# Antibody substitutions against a bacterial DUF1330 protein

The target is a bacterial DUF1330 domain-containing protein.

Target sequence: MPAYIIAIRERLHDEGPLRSYAELAAKAPRDALTRRARYGHVEVLEGPDCDGVSMVEFPTLEAARAWYNSPEYSQARAFRRQAGDYRVLLVEGLEPETEEKRNG

Starting antibody Fv, numbered sequentially along each chain: VH: QVQLVQSGAEVKKPGASVKVSCKGSGYIPGAVFMHWVRQAPGQRLEWIGEIFPHSGKIKYNQKFKGRVTLTVDISASTAYMELSSLRSEDTAVYYCAREDYENPDDVEVIWGQGTLVTVSS VL: DVVMTQSPLSLPVTPGEPASISCRSSQSLLTSNGLNFLNWYLQKPGQSPQLLIYGADNRLSGVPDRFSGSGSGTDFTLKISRVEAEDVGVYYCMQYLHDPPTFGQGTKVEIK

Co-folded model of the target and the binder:
Amino acid sequence: MPAYIIAIRERLHDEGPLRSYAELAAKAPRDALTRRARYGHVEVLEGPDCDGVSMVEFPTLEAARAWYNSPEYSQARAFRRQAGDYRVLLVEGLEPETEEKRNG
Amino acid sequence: QVQLVQSGAEVKKPGASVKVSCKGSGYIPGAVFMHWVRQAPGQRLEWIGEIFPHSGKIKYNQKFKGRVTLTVDISASTAYMELSSLRSEDTAVYYCAREDYENPDDVEVIWGQGTLVTVSS
Amino acid sequence: DVVMTQSPLSLPVTPGEPASISCRSSQSLLTSNGLNFLNWYLQKPGQSPQLLIYGADNRLSGVPDRFSGSGSGTDFTLKISRVEAEDVGVYYCMQYLHDPPTFGQGTKVEIK
Repeated sequence: MPAYIIAIRERLHDEGPLRSYAELAAKAPRDALTRRARYGHVEVLEGPDCDGVSMVEFPTLEAARAWYNSPEYSQARAFRRQAGDYRVLLVEGLEPETEEKRNG
Repeated sequence: QVQLVQSGAEVKKPGASVKVSCKGSGYIPGAVFMHWVRQAPGQRLEWIGEIFPHSGKIKYNQKFKGRVTLTVDISASTAYMELSSLRSEDTAVYYCAREDYENPDDVEVIWGQGTLVTVSS
Repeated sequence: DVVMTQSPLSLPVTPGEPASISCRSSQSLLTSNGLNFLNWYLQKPGQSPQLLIYGADNRLSGVPDRFSGSGSGTDFTLKISRVEAEDVGVYYCMQYLHDPPTFGQGTKVEIK
């Protein structure tokens, strides 16, 4: 079961920590993650406003938790939290539909 | 993919001003810095300043403070650098650069093609 | 301003051989969090500069792994393990800890 870490950035208010965040985050293991959205264009169709959305896919919930709680990302996360206000969700996904099942 | 397209070459007399534009091909996300850098013939690169479009915060190299103005038109995805009271030593290629931190584990930096500004009497 | 000093300024190389470029800063680039605010750029002939390495040792995606950065504080090195013809151009280090950010003089790498 794939898993997703979804970061909803409500506000980005201090650009100062961004370079430190990037340098530290670059040290975190990234071989298990795939970025699916990276704070690109977003339109709020319903609900509270937001500044952007990040979505990262992992092969399992355990892999997502391990990454989020890794020593490297934990250090980087402190700088990200200084830069802005985020709501961060860990979400269980669905298994991808196989070609054989789709053609059945 | 983002591209930065700068305005064309300019020839100016001493004492004049120049305004160079830098148009991006896409949306400007929140965690982006826009930089201006110049390179005089045969010289090293020289940082002029940066603007953080999300907040409008600007930093200038003090060497240019008082002569340079940085602005961004977010709706047009266009950054501007205006340099006044030009001197012959301001002859250089002027670059804009977009430093994108939205992917912190793989920073994206894109440069414009450069704009030659020639100051001659 | 922080002075960035590169050595050598001219580096003729034979393809397939290693190259090494030194960058020294007049002030420490090391923060209390163990980060070094130093970038390496390559400006190929007739092109705009391109970022190769940020934070002293973080190679950008798409930059070949023959490029590596190292060093801390005031002394930094860019290494090319085996130079290829496409690697020719001028290499710059840049510090961005102290205002204003400043560049080194450049190191021209060329095929001999």

All structures and effects on binding described here come from computation, and none from experiment.

## 1. VH A31T + VL G55S

With the starting design as the baseline, what happens when small residues in CDR-H1 and CDR-L2 gain hydroxyl groups?

Prediction: The variant scores far below the baseline. VH A31 rests on target L18, whereas threonine meets target Y39, and VL S55 presses more closely against target E23 than glycine does. VH H54 also loses its hydrogen bond to the backbone of target L12. Added bulk may shift the loops, though neither substitution is tested alone.

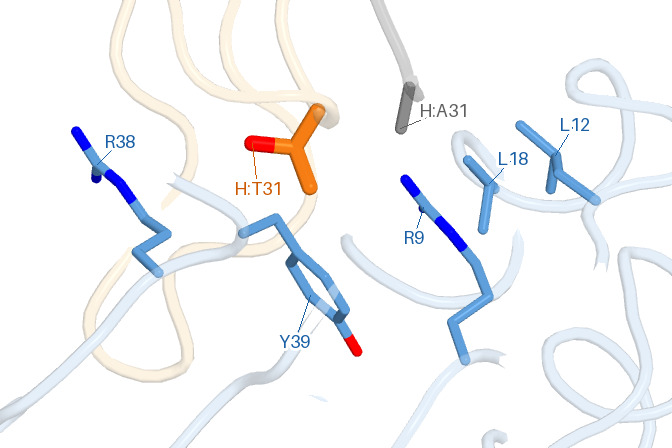
VH A31T near target R9, L12, L18, R38 and Y39, with the old side chain gray, the new one orange and target residues blue. Only one of the repeated predictions is pictured each time, with dashes for its possible hydrogen bonds; some don't hold up in repeat predictions, and the text doesn't count them.

## 2. VL Y96W

How does tryptophan compare with tyrosine in CDR-L3?

Prediction: It comes out behind. Both rings lie against target R19, but only tyrosine hydrogen-bonds to target E23. Its hydroxyl probably offers more here than a larger ring does.

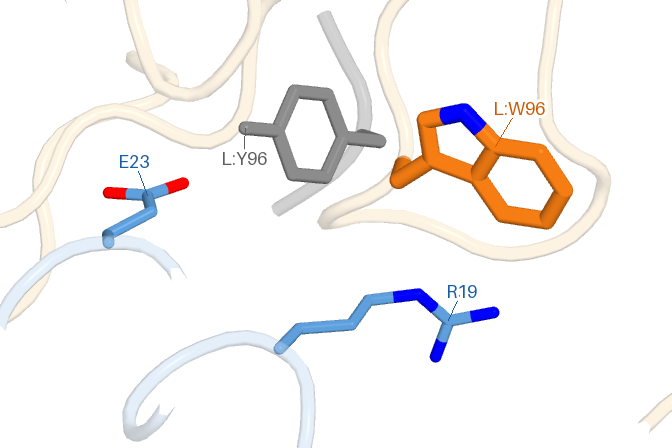
VL Y96W beside target R19 and E23.

## 3. VH F52H + VH P104F

What follows from a more polar ring in CDR-H2 and a new aromatic ring in CDR-H3?

Prediction: The variant is about level with the baseline, which stays. VH P104 touches target Y21, A22 and A25, while phenylalanine reaches a largely hydrophobic patch of target A7, S54, V56, W67 and Y73. VH H52 hydrogen-bonds to target E15 but gives up packing against target L12 and L18. The substitutions may offset each other, or each may matter little.

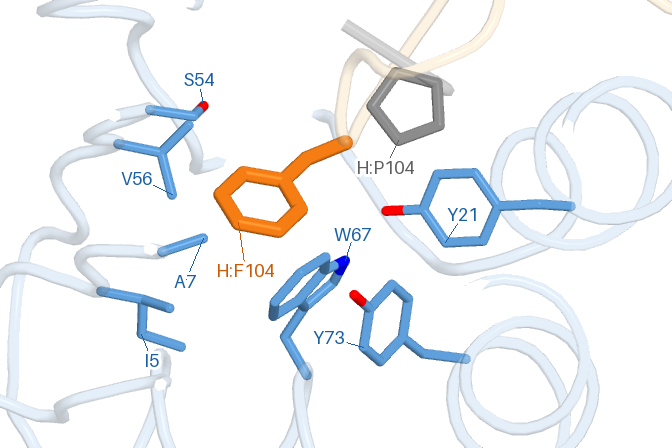
VH P104F, with the old binder laid onto the new pose, among target I5, A7, Y21, S54, V56, W67 and Y73.

## 4. VH H54K + VL A56G

What does a lysine in CDR-H2 do alongside a glycine in CDR-L2?

Prediction: The pair is predicted to impair binding. VH K54 forms a salt bridge with target D51, replacing histidine's packing and backbone hydrogen bond with target L12. Nearby VH F52 also leaves target L12 and L18, while VL position 56 has no stable partner either way. The salt bridge may not repay the lost packing, or glycine may loosen its loop.

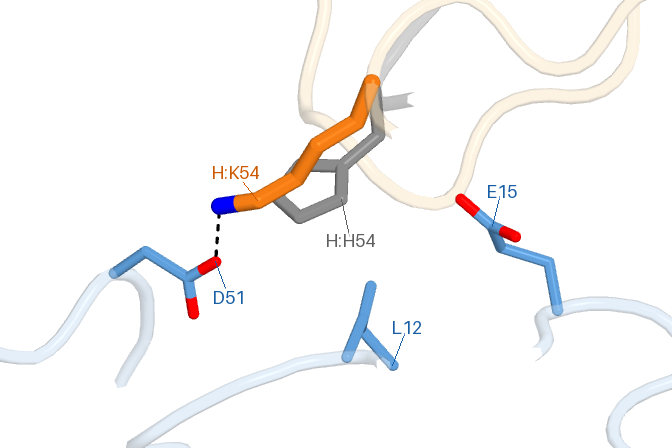
VH H54K with target L12, E15 and D51.

## 5. VH A31D + VH K57T

What if CDR-H1 gains an acid while CDR-H2 loses a lysine?

Prediction: This variant scores below the baseline. VH D31 leaves alanine's contact with target L18 and pairs with target R9, while VH E102 loses its own salt bridge to that arginine. The new acid may therefore only displace an existing partner. VH T57 hydrogen-bonds to target E15 in place of lysine's salt bridge.

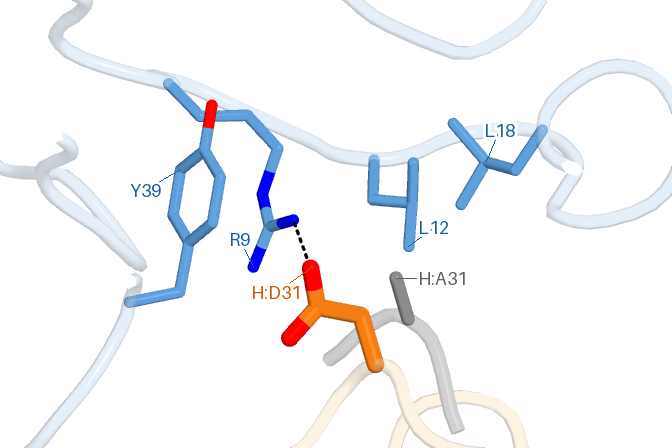
VH A31D near target R9, L12, L18 and Y39.

## 6. VH E99T

How does the design respond to a neutral residue in place of an acid at the start of CDR-H3?

Prediction: The substitution is predicted to improve binding and joins the baseline. VH E99 forms a salt bridge with target R19, whereas threonine has no lasting target contact. Elsewhere, VH E102 gains packing against target R9 and a hydrogen bond to target Y86, and VH H54 switches its hydrogen bond from target L12 to D51. Since VH E50 also pairs with target R19, the second acid may be dispensable, and threonine may let the loop settle better.

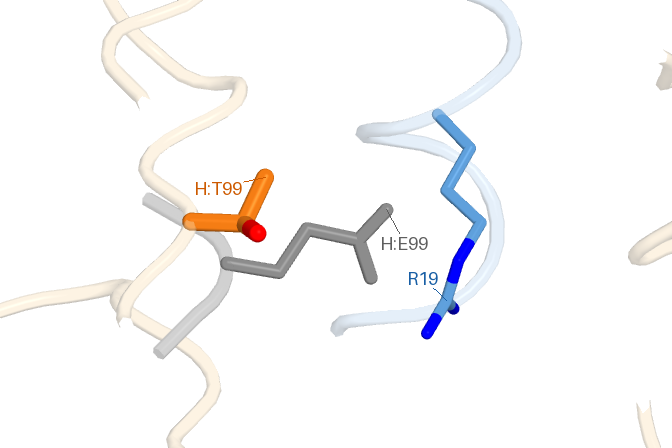
VH E99T beside target R19.

## 7. VH P104F

With VH T99 in place, what does this phenylalanine do alone?

Prediction: Modelled binding is essentially unchanged, so proline stays. In this baseline VH P104 touches target W67, and phenylalanine extends that contact to target A7, S54, V56 and Y73. Target E15 trades a salt bridge with VH K57 for a hydrogen bond with VH S55. The contacts do not clearly explain why the broader packing brings no gain.

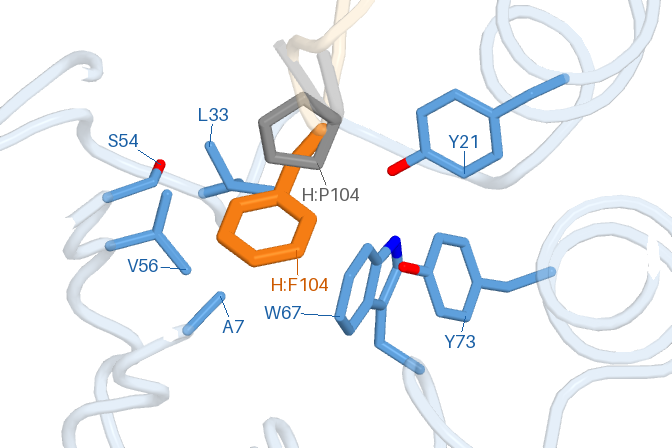
VH P104F among target A7, Y21, L33, S54, V56, W67 and Y73.

## 8. VH I28E + VL D57F

What comes of making a CDR-H1 position acidic and a CDR-L2 position hydrophobic?

Prediction: The variant falls far behind, and the antibody cannot be placed reliably on the target. In the baseline, VL D57 forms a salt bridge with target K27, which phenylalanine cannot do. VH I28 has no consistent target contact but may support its own loop. Either loss could be responsible.

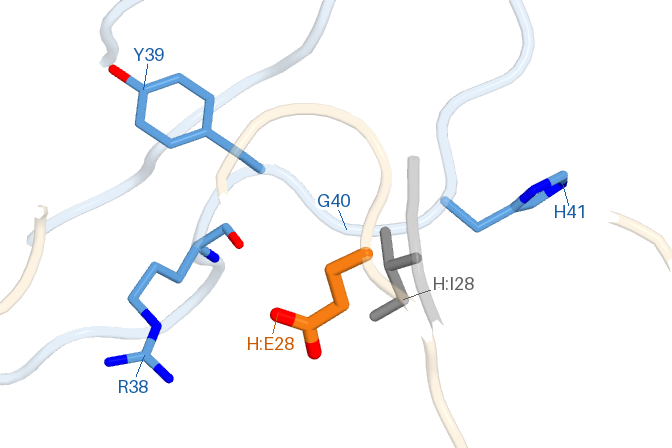
VH I28E with target R38, Y39, G40 and H41.

## 9. VH Y101E + VH P104F

How does the CDR-H3 phenylalanine fare when a nearby tyrosine becomes glutamate?

Prediction: The combination scores below the baseline. VH F104 again reaches the hydrophobic patch, and VH E101 keeps tyrosine's partners, target L18, R19 and A22. However, VH K59 now lies near the similarly charged target R19, and VH E108 loses its salt bridge to target R38. Because VH P104F alone is neutral, glutamate is the likely cause, perhaps suiting this partly nonpolar surface less well than a ring.

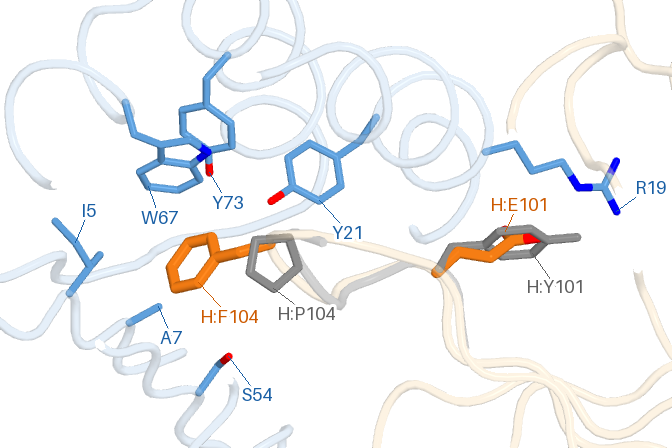
VH Y101E + VH P104F with target I5, A7, R19, Y21, S54, W67 and Y73.

## 10. VH Y101E + VL Y96D

What if a tyrosine in each CDR3 loop becomes an acid?

Prediction: Binding is predicted to be severely impaired, and no dependable model of the complex emerges. Both substitutions remove rings from the target helix around R19 and E23. Aspartate at VL position 96 might also repel target E23, but there are no reliable new contacts to confirm this.

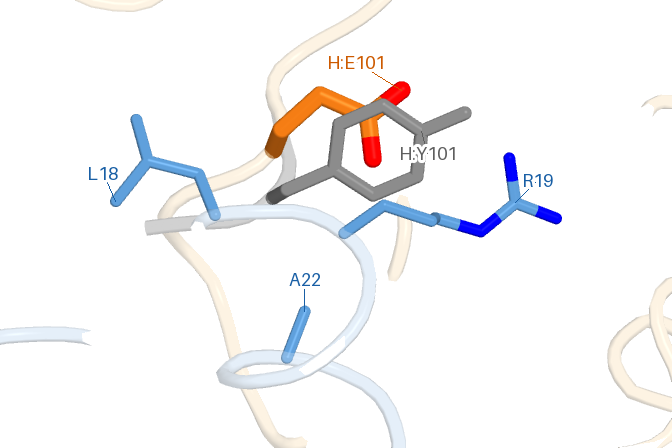
VH Y101E beside target L18, R19 and A22.

## 11. VH N103G + VH P104F

What happens when glycine directly precedes the CDR-H3 phenylalanine?

Prediction: The variant comes out ahead, and both substitutions enter the baseline. VH N103 lies against target R38, whereas glycine only grazes target Y21 and R38. VH F104 extends proline's contact with target W67 to I5, A7, V56 and Y73, and VH D100 gains a backbone hydrogen bond with target R38.

Only the glycine distinguishes this from variant 7, so it helps when phenylalanine is present. Its flexible backbone may let the ring settle with less strain. Whether glycine would help alone is untested.

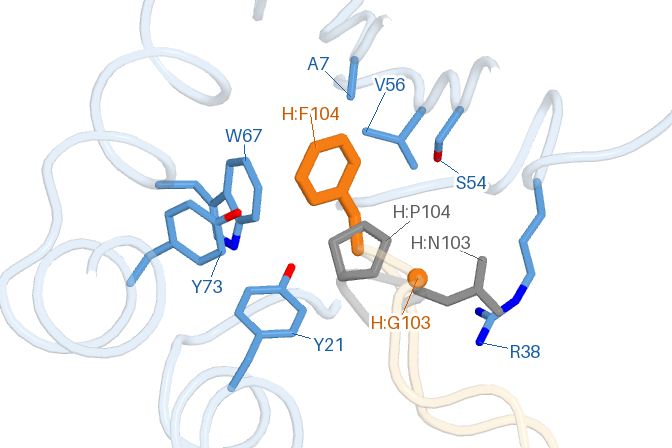
VH N103G + VH P104F among target A7, Y21, R38, S54, V56, W67 and Y73.

## 12. VH E102L + VH D106Y

How do leucine and tyrosine compare with two CDR-H3 acids?

Prediction: They score far below the baseline. VH L102 touches target R38 and Y39 but lacks glutamate's salt bridge to target R9 and hydrogen bond to target Y86. VH Y106 rests on target R38 without aspartate's backbone hydrogen bond there or its salt bridge to target R30. VH D100 also loses its bonds to target R38. This arginine-rich surface appears to favor complementary charge, though the two effects cannot be separated.

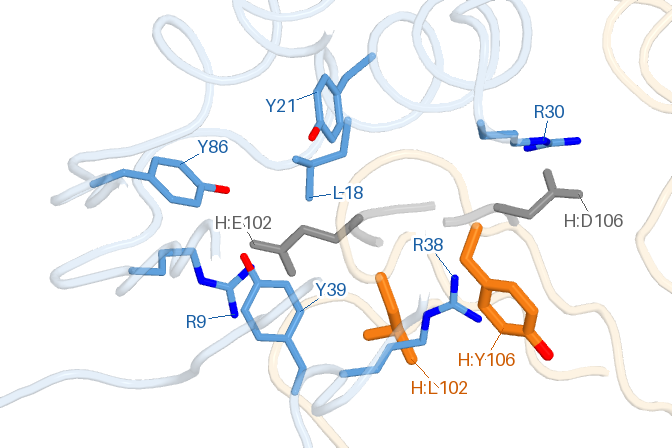
VH E102L + VH D106Y with target R9, L18, Y21, R30, R38, Y39 and Y86.

## 13. VH F104M

What changes when a flexible hydrophobic side chain replaces the ring?

Prediction: The two designs score about alike, and phenylalanine is retained. Methionine keeps target I5, V56 and W67, exchanging target A7 and Y73 for S54 and M55. The patch seems to accept a sizeable nonpolar group whether or not it is aromatic.

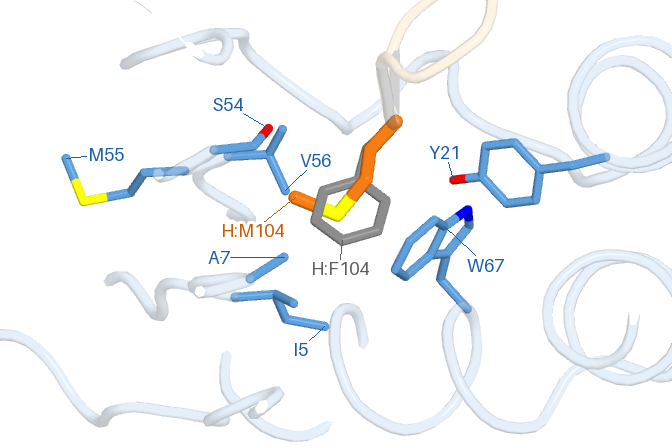
VH F104M among target I5, A7, Y21, S54, M55, V56 and W67.

## 14. VH H54S + VH F104P

What results from restoring the CDR-H3 proline and placing serine in CDR-H2?

Prediction: The variant comes out behind. Proline retains only target W67 from the hydrophobic patch. Serine loses histidine's packing against target L12 and D51, along with the hydrogen bond to the latter. Both sites lose contact, so either or both may account for the decline.

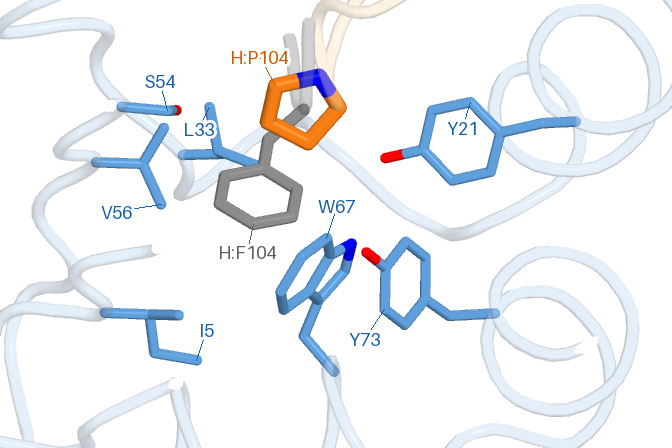
VH F104P near target I5, Y21, L33, S54, V56, W67 and Y73.

## 15. VH G103Y

What does a large side chain do in place of the CDR-H3 glycine?

Prediction: Tyrosine is predicted to impair binding greatly. It lies against target R35 and R38, making more contact than glycine, but its neighbors lose out. VH D100 loses its backbone hydrogen bond with target R38, VH E102 its packing against target R9, and VH F104 its contact with target I5. This suggests that a small, flexible residue here lets the rest of the loop fit.

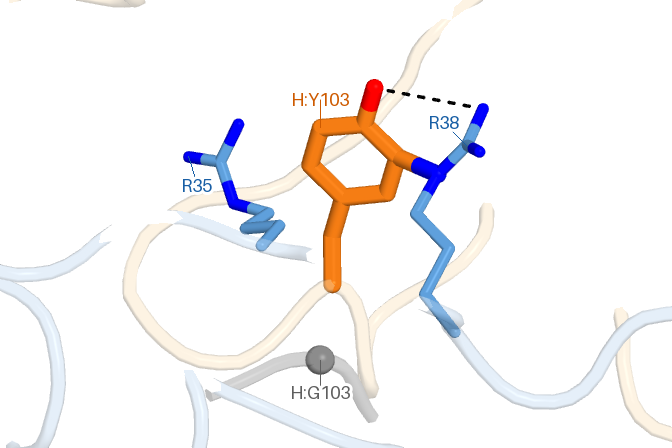
VH G103Y beside target R35 and R38.

## The final design

The best design carries VH E99T + VH N103G + VH P104F and comes out far ahead of the starting antibody in the prediction.

Final sequence: VH: QVQLVQSGAEVKKPGASVKVSCKGSGYIPGAVFMHWVRQAPGQRLEWIGEIFPHSGKIKYNQKFKGRVTLTVDISASTAYMELSSLRSEDTAVYYCARTDYEGFDDVEVIWGQGTLVTVSS VL: DVVMTQSPLSLPVTPGEPASISCRSSQSLLTSNGLNFLNWYLQKPGQSPQLLIYGADNRLSGVPDRFSGSGSGTDFTLKISRVEAEDVGVYYCMQYLHDPPTFGQGTKVEIK

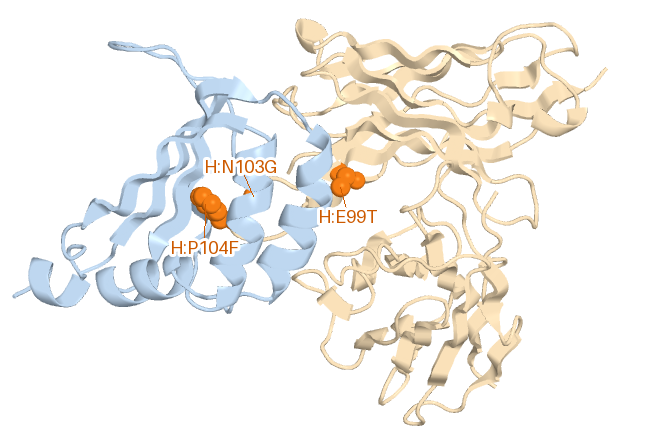
The whole final complex, with the target pale blue, the binder pale orange and side chains that differ from the start as orange spheres.

## What this target wants from a binder

The predictions favor a CDR-H3 that combines acids with a hydrophobic anchor. VH D100, D105, D106 and E108 engage the cluster of target R30, R35 and R38, while VH E102 bonds to target R9 and Y86. Phenylalanine or methionine at VH position 104 suits the patch around target I5, V56 and W67, with the gain appearing only when glycine precedes it. VH position 101 favors tyrosine over glutamate against target L18, R19 and A22, and VH position 99 favors threonine even at the cost of a salt bridge.

Around this loop, the favored design keeps VH F52 and H54 against target L12, and VH Y27 against target G40 and H41. It pairs VH E50 with target R19 and VL D57 with target K27, and offers target E23 a hydrogen bond from VL Y96.

The predictions argue against bulk at VH position 103 and against replacing the tyrosines at VH 101 and VL 96 with acids. On the weaker evidence of paired substitutions, they also discourage removing the acids at VH 102, VH 106 and VL 57, replacing VH I28 or H54, and enlarging VH A31 or VL G55. A new contact is best judged together with what the neighboring residues lose.